A leucine near the C terminus marks this site on the DUF433 domain-containing protein from a Chloroflexota bacterium. It sits among other leucines on a helix, with charged side chains at either end of the hydrophobic stretch.

Target sequence: MATSKTKLHDERLIAEHVEPKDFRAGGRADARTSGGVPIWALIGHLRVVEGGVDEVASAYDLPREEVEAALAYYRRNKAYIDARLLLNSD

Starting nanobody (VHH), numbered sequentially rather than by an antibody scheme: QVQLVESGGGLVQAGGSLRLSCAASGSTAGIFLTGWYRQAPGKQRELVAVINDEDITYYADSVEGRSTISSDNAKNTVYLQLSSLKPEDTAVYYCNALQVGSEPPRRIYKYWGQGTQVTVSS

Co-folded model of the target and the binder:
């Protein structure tokens, strides 16, 4: 449930922090932040921490905005990221 | 602790259909992803389909259009309906699930069933 301002913020975060900027079908599961961390890994970690974005950012030594961008990307790509999270959870 | 039990496998003619079931028992709260994998002899295990706790689904290209994953929360069961079956669908089918534990420190736990054999004859 995002406002217009929130949707614009999400678009800016993704544009600034998620790589690559243009994916062919099937490549969305492999997206990572500009710091090199896969989105699926950040999403998995976010499920287990009580301190939310700040705790995950600290654990991965990333700017807070990169973790926020991972959440923004996930909201648009849940199926792809969930499938990758399941595949890589060993 | 969660136990997963697959059922519904068997021998079926090409072009036929099967519905596989993955029944979860035990402390099932916190399960947020359930998936189906398959493994043919001599091959790597491959992902078939995934469903999350919002019923958002993903399908591998090899089965898209021929499979449907769904959940029945009242029965703690996830189903995989396979149709238009081909000999190359012959494999052991495994379900798995991810759960977030409720007790700190929280962790993601992964569970696997023992598998159910699907054999598609030509």
């Amino acid at each position: 449930m995002a406002t217009s301002k929130t949707k614009l913020h999400d678009e800016r975060l993704i544009a600034e922090h998620v790589e690559p900027k243009d994916f062919r079908a099937g490549g969305r599961a492999d997206a990572r932040t500009s710091g090199g961390v896969p989105i699926w890994a950040l999403i998995g970690h976010l499920r287990v921490v009580e301190g939310g974005v700040d705790e995950v950012a600290s654990a991965y030594d990333l700017p807070r905005e990169e973790v926020e961008a991972a959440l923004a990307y996930y909201r648009r790509n849940k199926a792809y990221i969930d499938a990758r999270l399941l595949l890589n959870s060993d | 602790q969660v136990q997963l039990v697959e059922s519904g496998g068997g021998l079926v003619q090409a072009g036929g259909s099967l519905r596989l079931s993955c029944a979860a028992s035990g402390s099932t709260a916190g399960i947020f992803l359930t998936g189906w994998y398959r493994q043919a002899p001599g091959k790597q295990r491959e992902l078939v389909a995934v469903i999350n706790d919002e019923d958002i689904t993903y399908y591998a290209d090899s089965v898209e259009g021929r499979s449907t994953i769904s959940s029945d929360n009242a029965k703690n069961t996830v189903y995989l309906q396979l149709s238009s079956l081909k000999p190359e669908d012959t494999a052991v089918y495994y379900c798995n699930a991810l759960q977030v534990g409720s007790e700190p420190p929280r962790r993601i736990y992964k569970y696997w069933g023992q598998g159910t054999q699907v054999t598609v004859s030509s």

All structures and binding effects described here are computed, not measured.

That leucine, target Leu86, is surrounded by binder Leu33, Tyr37, Val50, Asn96 and Leu98. The binder's CDR2 covers target Lys78 to Ala83, while CDR3 reaches the target's Ser89 and Asp90 and a second helix bearing Gly44, Arg47 and Val48. Each variant is built on, and compared with, the reference: the best design up to that point.

## Val100→Met

The Val100→Met variant is predicted to lose much of its affinity. Val100, in CDR3, rests against target Arg47, and with methionine no reliable complex emerges. The longer, more flexible side chain may fit poorly where a compact one sits.

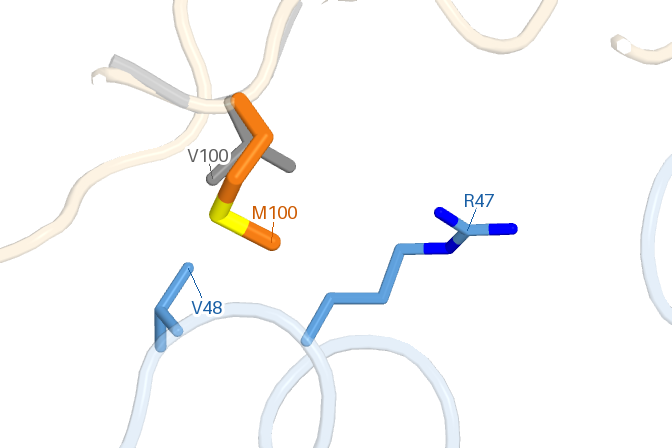
Val100→Met, laid onto the reference pose near target Arg47 and Val48, with the old side chain gray, the new one orange and target residues blue. Only one of the repeated predictions is pictured each time, with dashes for its possible hydrogen bonds; the text counts only contacts that most of the models share.

## Leu33→Tyr and Leu98→Ile

Leu33→Tyr with Leu98→Ile probably binds far more loosely than the reference. Both original leucines touch target Leu85 and Leu86, with Leu33 (CDR1) also meeting Asp82 and Leu98 (CDR3) meeting Ser89. The variant cannot be placed with confidence. Added bulk or altered branching could each disturb this hydrophobic cluster.

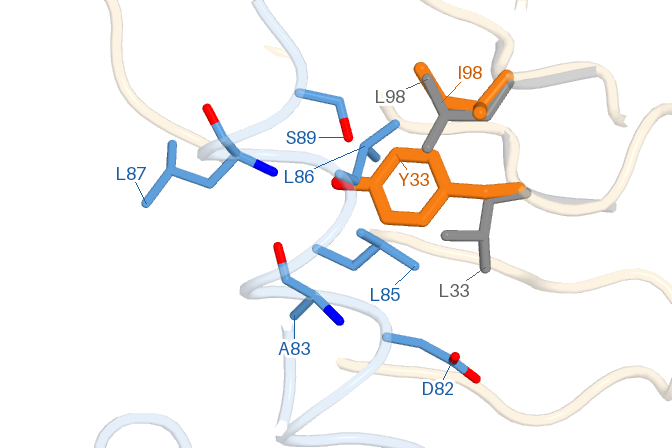
Leu33→Tyr and Leu98→Ile, laid onto the reference pose near target Asp82, Leu85, Leu86 and Ser89.

## Leu33→Met and Tyr58→Val

As a result of Leu33→Met and Tyr58→Val, predicted affinity falls sharply. Methionine replaces a branched contact with target Leu85 and Leu86, and valine removes the CDR2 ring that covers target Ala79, Tyr80 and Ala83. With no dependable pose, the cost cannot be divided between them.

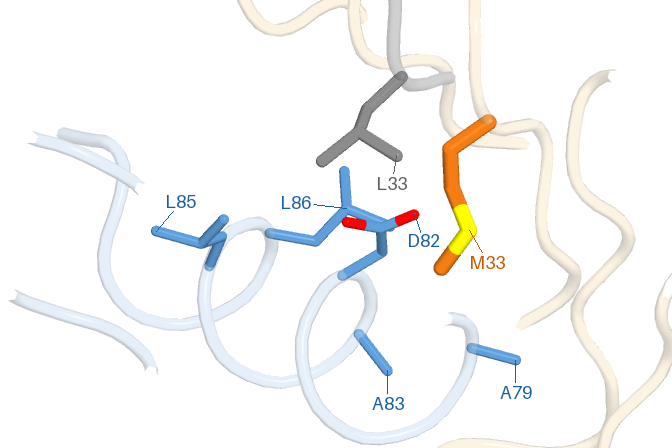
Leu33→Met near target Asp82, Leu85 and Leu86.

## Val50→Trp and Val100→Thr

With Val50→Trp and Val100→Thr, modelled binding deteriorates greatly, and the binding mode becomes uncertain. Val50, in CDR2, lies against target Ala83 and Leu86, where an indole may lack room. Threonine keeps valine's shape beside target Arg47 but adds polarity, so it could also contribute.

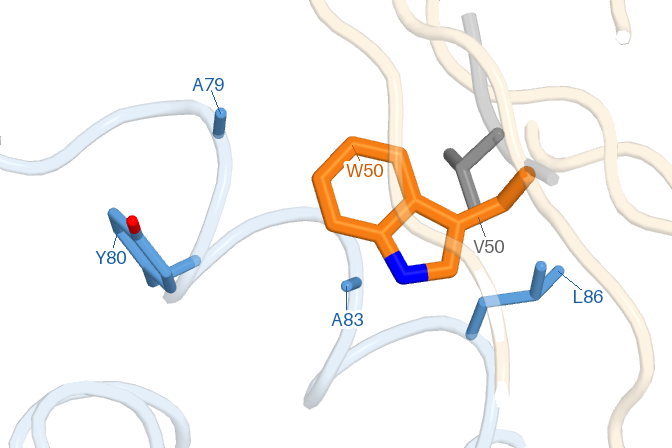
Val50→Trp near target Ala83 and Leu86.

## Phe32→Leu and Arg107→Gln

Given Phe32→Leu and Arg107→Gln, affinity will probably drop steeply. The CDR1 ring of Phe32 bridges target Arg47 and Leu85, whereas Arg107 in CDR3 only grazes target Val48. No convincing complex is found. Loss of the ring is the likelier cause, though the pairing leaves that unproven.

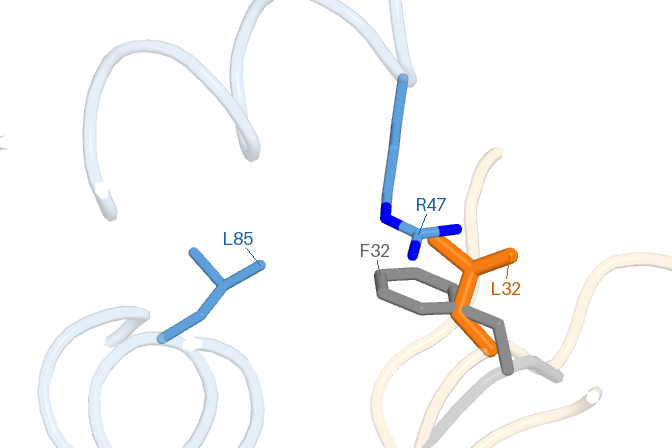
Phe32→Leu near target Arg47 and Leu85.

## Leu33→Ile and Ile108→Leu

The Leu33→Ile, Ile108→Leu variant is predicted to gain substantially in affinity, and it becomes the reference. Ile33 retains target Asp82 and Leu86 but gives up Leu85. Leu108, in CDR3, meets target Gly44 and Val48 just as isoleucine does. Both substitutions move a branch while conserving volume, so better shape matching is plausible, but the contacts neither explain the gain nor assign it.

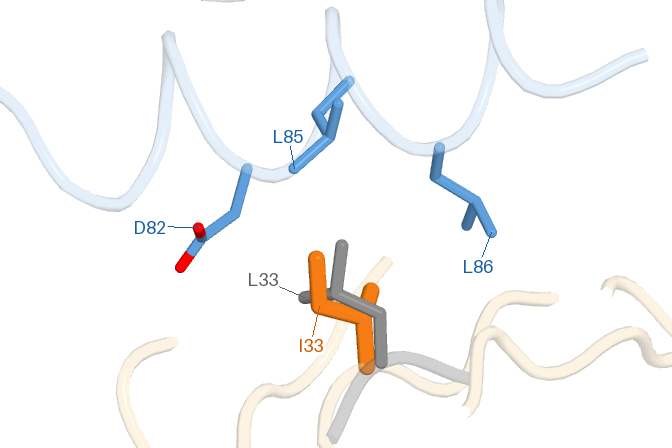
Leu33→Ile near target Asp82, Leu85 and Leu86.

## Thr57→Tyr and Lys110→Tyr

Thr57→Tyr with Lys110→Tyr is probably far weaker than the reference. Position 57, in CDR2, skims target Ala79 either way. Lys110, in CDR3, forms a salt bridge with target Asp90 and a hydrogen bond to the Leu86 backbone. Tyrosine bonds to the Leu85 backbone instead and touches Leu86, Asn88 and Ser89, but cannot pair charges. Binder Phe32 also loses target Leu85, and Leu98 loses Leu86 and Ser89, suggesting a wider disturbance.

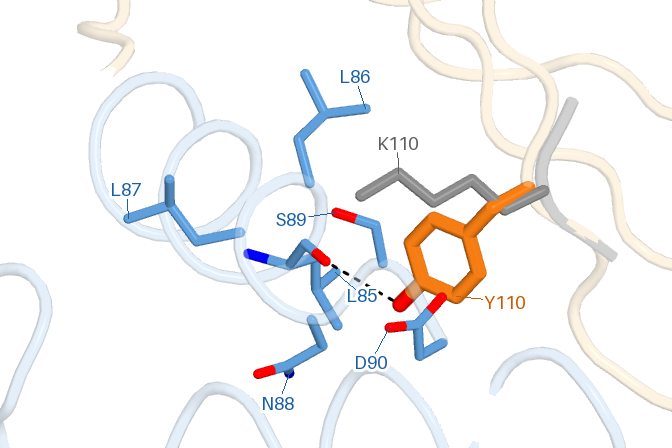
Lys110→Tyr near target Leu85, Leu86, Asn88, Ser89 and Asp90.

## Leu108→Val

As a result of Leu108→Val, computed affinity decreases greatly, and no trustworthy pose remains. Leu108 lies over target Gly44 and Val48. Glycine leaves a hollow on a helix surface, and valine, one carbon smaller than leucine or isoleucine, may be too short to fill it.

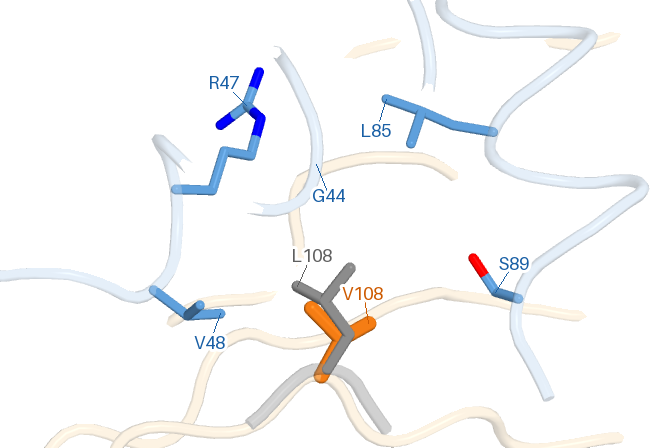
Leu108→Val near target Gly44, Arg47 and Val48.

## Asn96→Ser

With Asn96→Ser, predicted binding improves, and the variant becomes the reference. Asn96, at the base of CDR3, presses against target Leu86, which serine merely brushes. Binder Val50 loses Leu86 too, while the binder's framework Leu47 gains target Ala83 and Leu87. Removing a polar amide from beside a leucine may let the helix settle better against the framework.

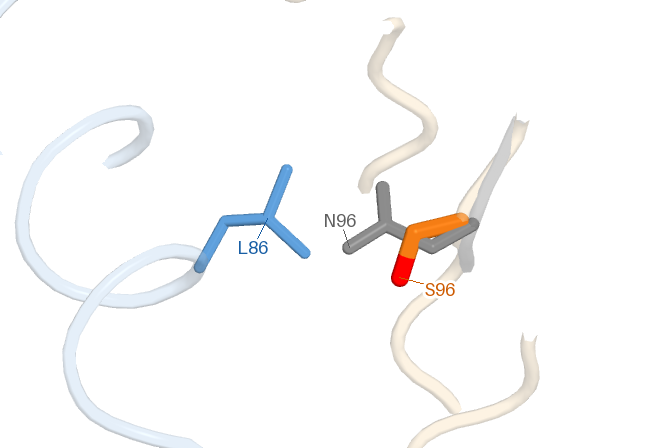
Asn96→Ser near target Leu86.

## Ile33→Phe

Given Ile33→Phe, affinity will probably fall a long way. Ile33 fits against target Asp82 and Leu86, whereas the phenylalanine variant has no credible bound structure. Hydrophobicity alone is evidently insufficient. The space seems too tight for a ring, consistent with the earlier tyrosine variant.

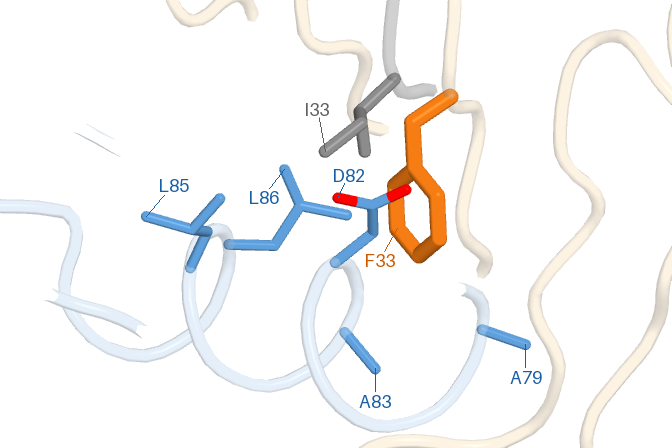
Ile33→Phe near target Asp82, Leu85 and Leu86.

## Ile33→Asn and Arg106→Ile

The Ile33→Asn, Arg106→Ile variant is expected to lose considerable affinity. Asn33 hydrogen-bonds to the backbone of target Asp82 but leaves Leu86, while CDR3 position 106 keeps target Val48. Binder Tyr37 gains a bond to the target Leu87 backbone and Val50 regains Leu86, but binder Leu47 loses Leu87. The new hydrogen bonds may not repay the lost nonpolar contact, although removing the arginine could also matter.

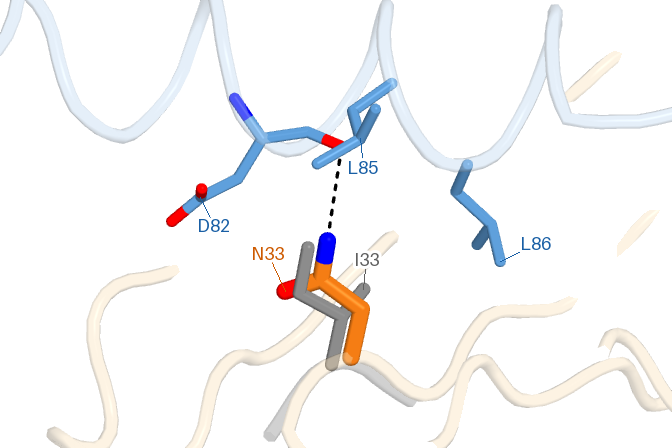
Ile33→Asn near target Asp82, Leu85 and Leu86.

## Tyr58→Val

Tyr58→Val alone probably makes binding much looser. Valine still touches target Ala79 and Tyr80 but no longer reaches Ala83. The binder's framework pulls away too: Tyr37 loses target Leu87, and Leu47 loses Ala83 and Leu87. New contacts of binder Phe32 with target Asp82 and binder Glu54 with target Lys78 do not compensate. A broad ring appears to help seat this side of the helix.

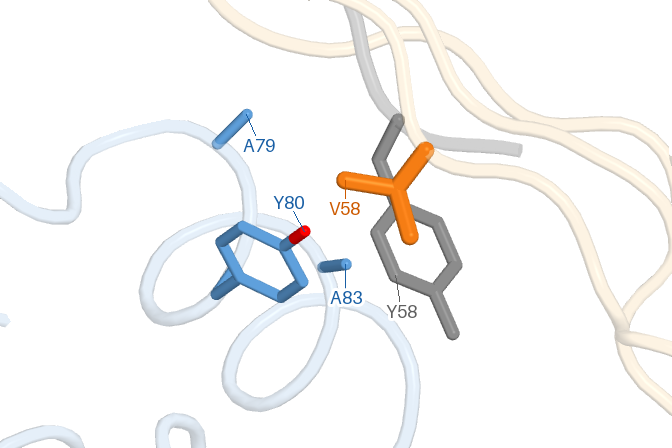
Tyr58→Val near target Ala79, Tyr80 and Ala83.

## Thr28→Val and Ile56→Val

After Thr28→Val and Ile56→Val, predicted affinity holds about level, and the reference is retained. Position 28, in CDR1, has no lasting target contact in either form. Val56, in CDR2, preserves isoleucine's contacts with target Lys78 and Ala79, so the extra carbon seems dispensable at this edge.

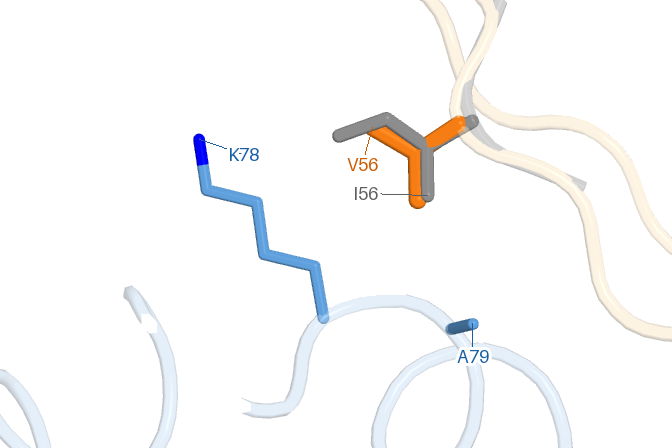
Ile56→Val near target Lys78 and Ala79.

## Phe32→His and Leu108→Phe

With Phe32→His and Leu108→Phe, modelled binding deteriorates severely. His32 loses target Leu85 and only grazes Arg47. Phe108 spreads from target Val48 onto Gly44 and Arg47, while binder Val100 loses Arg47. Binder Ile33 picks up target Leu85, and binder Leu47 loses Ala83. Either the smaller, more polar ring at 32 or crowding at 108 could be responsible.

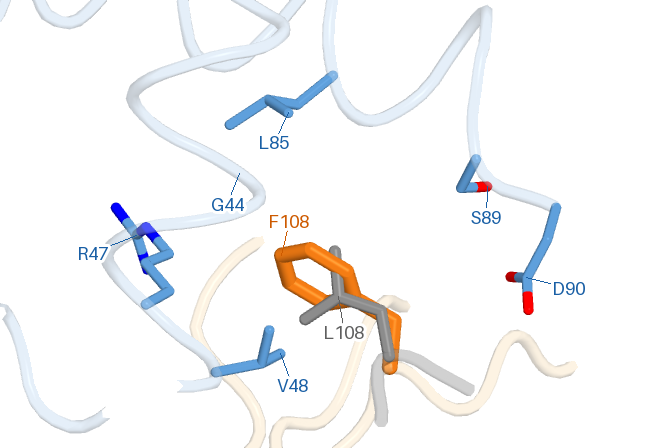
Leu108→Phe near target Gly44, Arg47 and Val48.

## Thr57→His and Lys110→Trp

Given Thr57→His and Lys110→Trp, affinity will probably decrease. His57 stays marginal to target Ala79. Trp110 hydrogen-bonds to the target backbone at Leu85, Leu86 and Asn88 but forfeits the Asp90 salt bridge. Binder Asp53 gains a salt bridge with target Arg47, and Ile33 and Ser96 add contacts, yet Phe32 and Leu98 suffer the same losses as with Tyr110. A ring here seems to trade away both charge pairing and neighbouring packing, though position 57 changes in both variants.

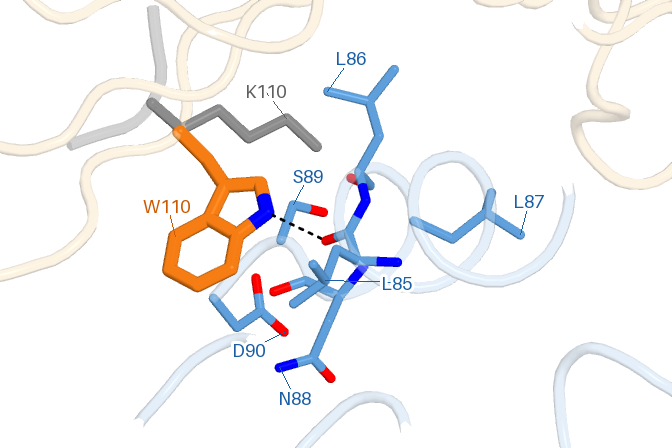
Lys110→Trp near target Leu85, Leu86, Asn88 and Asp90.

## Leu98→Tyr

The Leu98→Tyr variant is predicted to lose affinity by a wide margin. Tyrosine keeps target Leu85 and Leu86 but drops Ser89. Binder Phe32 cedes target Leu85 to Ile33, and Lys110 lies less closely against target Asp90, although Tyr37 gains a hydrogen bond to the target Leu86 backbone. The larger ring probably displaces well-fitted neighbours.

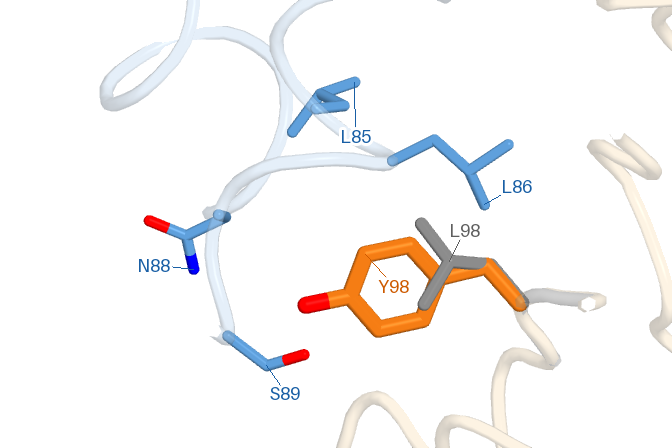
Leu98→Tyr near target Leu85, Leu86 and Ser89.

## Tyr58→Phe

Tyr58→Phe is probably indistinguishable in affinity from the reference, which keeps its tyrosine. Phenylalanine covers the same target Ala79, Tyr80 and Ala83. Set beside the valine result, this suggests that the ring does the work and the hydroxyl adds little.

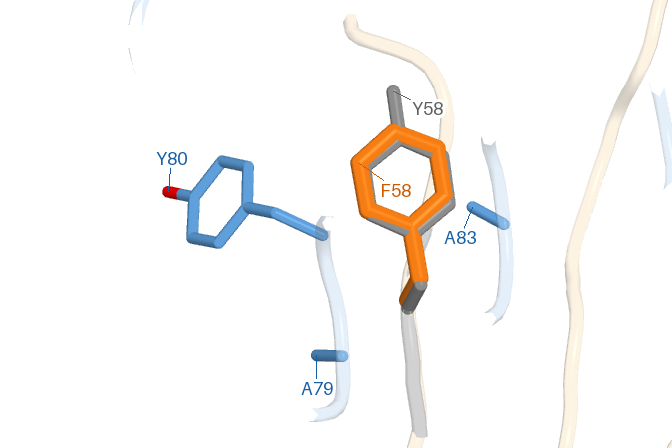
Tyr58→Phe near target Ala79, Tyr80 and Ala83.

## Thr34→Val and Glu103→Arg

As a result of Thr34→Val and Glu103→Arg, predicted affinity increases, and the variant becomes the reference. Position 34, in CDR1, only brushes target Leu86 before and after, and position 103, in CDR3, makes no persistent contact. Elsewhere, binder Asp53 forms a salt bridge with target Arg47. The effect may be indirect, through loop conformation or overall charge, and neither substitution can be credited alone.

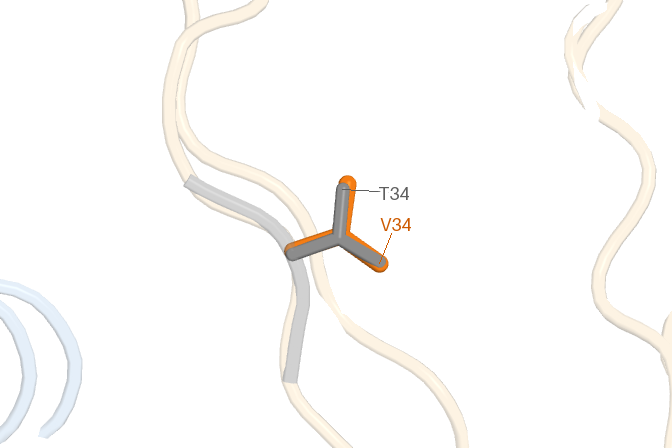
Thr34→Val, with no target residue close enough to be drawn.

## Phe32→Tyr and Ile33→Thr

With Phe32→Tyr and Ile33→Thr, computed binding deteriorates sharply, and the complex cannot be modelled reliably. Each substitution adds a hydroxyl at a largely nonpolar contact: Phe32 with target Arg47 and Leu85, Ile33 with Asp82 and Leu86. Burying either without a partner could be costly, and threonine also supplies less hydrophobic surface.

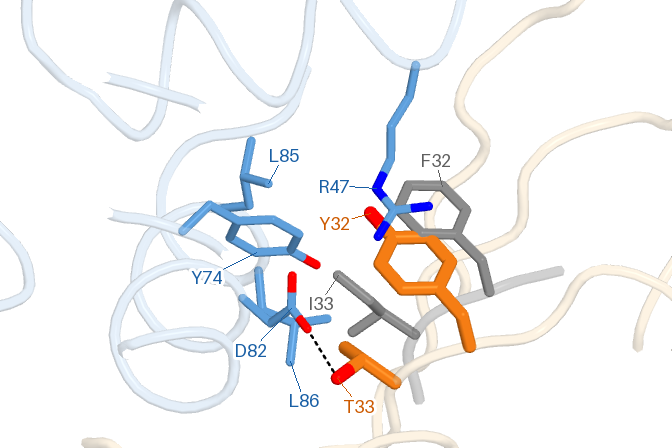
Phe32→Tyr and Ile33→Thr near target Arg47, Asp82, Leu85 and Leu86.

## What the target asks of a binder

The best design carries Leu33→Ile, Thr34→Val, Asn96→Ser, Glu103→Arg and Ile108→Leu. It is predicted to bind far better than the starting nanobody, with a confidently modelled interface.

Final sequence: QVQLVESGGGLVQAGGSLRLSCAASGSTAGIFIVGWYRQAPGKQRELVAVINDEDITYYADSVEGRSTISSDNAKNTVYLQLSSLKPEDTAVYYCSALQVGSRPPRRLYKYWGQGTQVTVSS

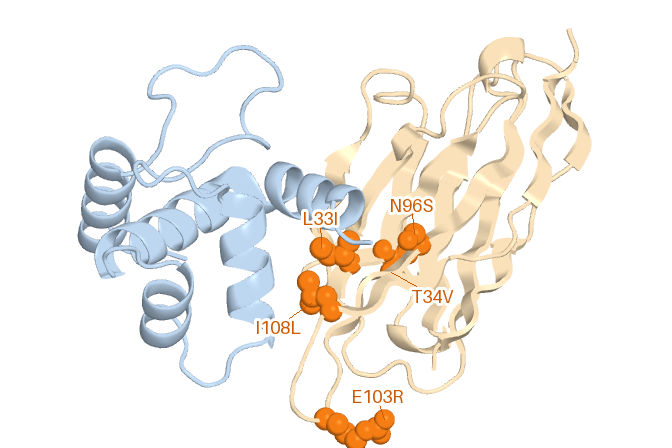
The final complex, with the target pale blue, the binder pale orange and side chains that differ from the start as orange spheres.

The predictions favor closely sized hydrophobic side chains around target Leu85 and Leu86: binder Ile33 and Leu98, with a small serine at 96 and framework Tyr37 and Leu47 beside target Leu87. They favor an aromatic ring at 58, tyrosine or phenylalanine, over target Ala79, Tyr80 and Ala83. Against the second helix they favor Leu108 over target Gly44 and Val48, compact Val100 beside Arg47, and Phe32 bridging Arg47 and Leu85, though Phe32 is only ever replaced alongside another residue.

Polar contacts border this core. Binder Asp53, Glu54 and Lys110 pair with target Arg47, Lys78 and Asp90, respectively, and binder Asn52 hydrogen-bonds to target Asp82. Of these, only Lys110 is varied, and the predictions favor keeping it. Position 56 tolerates valine, and the Val34 and Arg103 pair is favored despite little direct contact.

The clearest changes to avoid are rings at 33 or 98, valine at 58 or 108, and methionine at 100. Paired substitutions also caution against polar groups at 32 or 33 and bulky rings at 50, 108 or 110. In these models, extra hydrogen bonds do not rescue a variant whose hydrophobic fit is disturbed.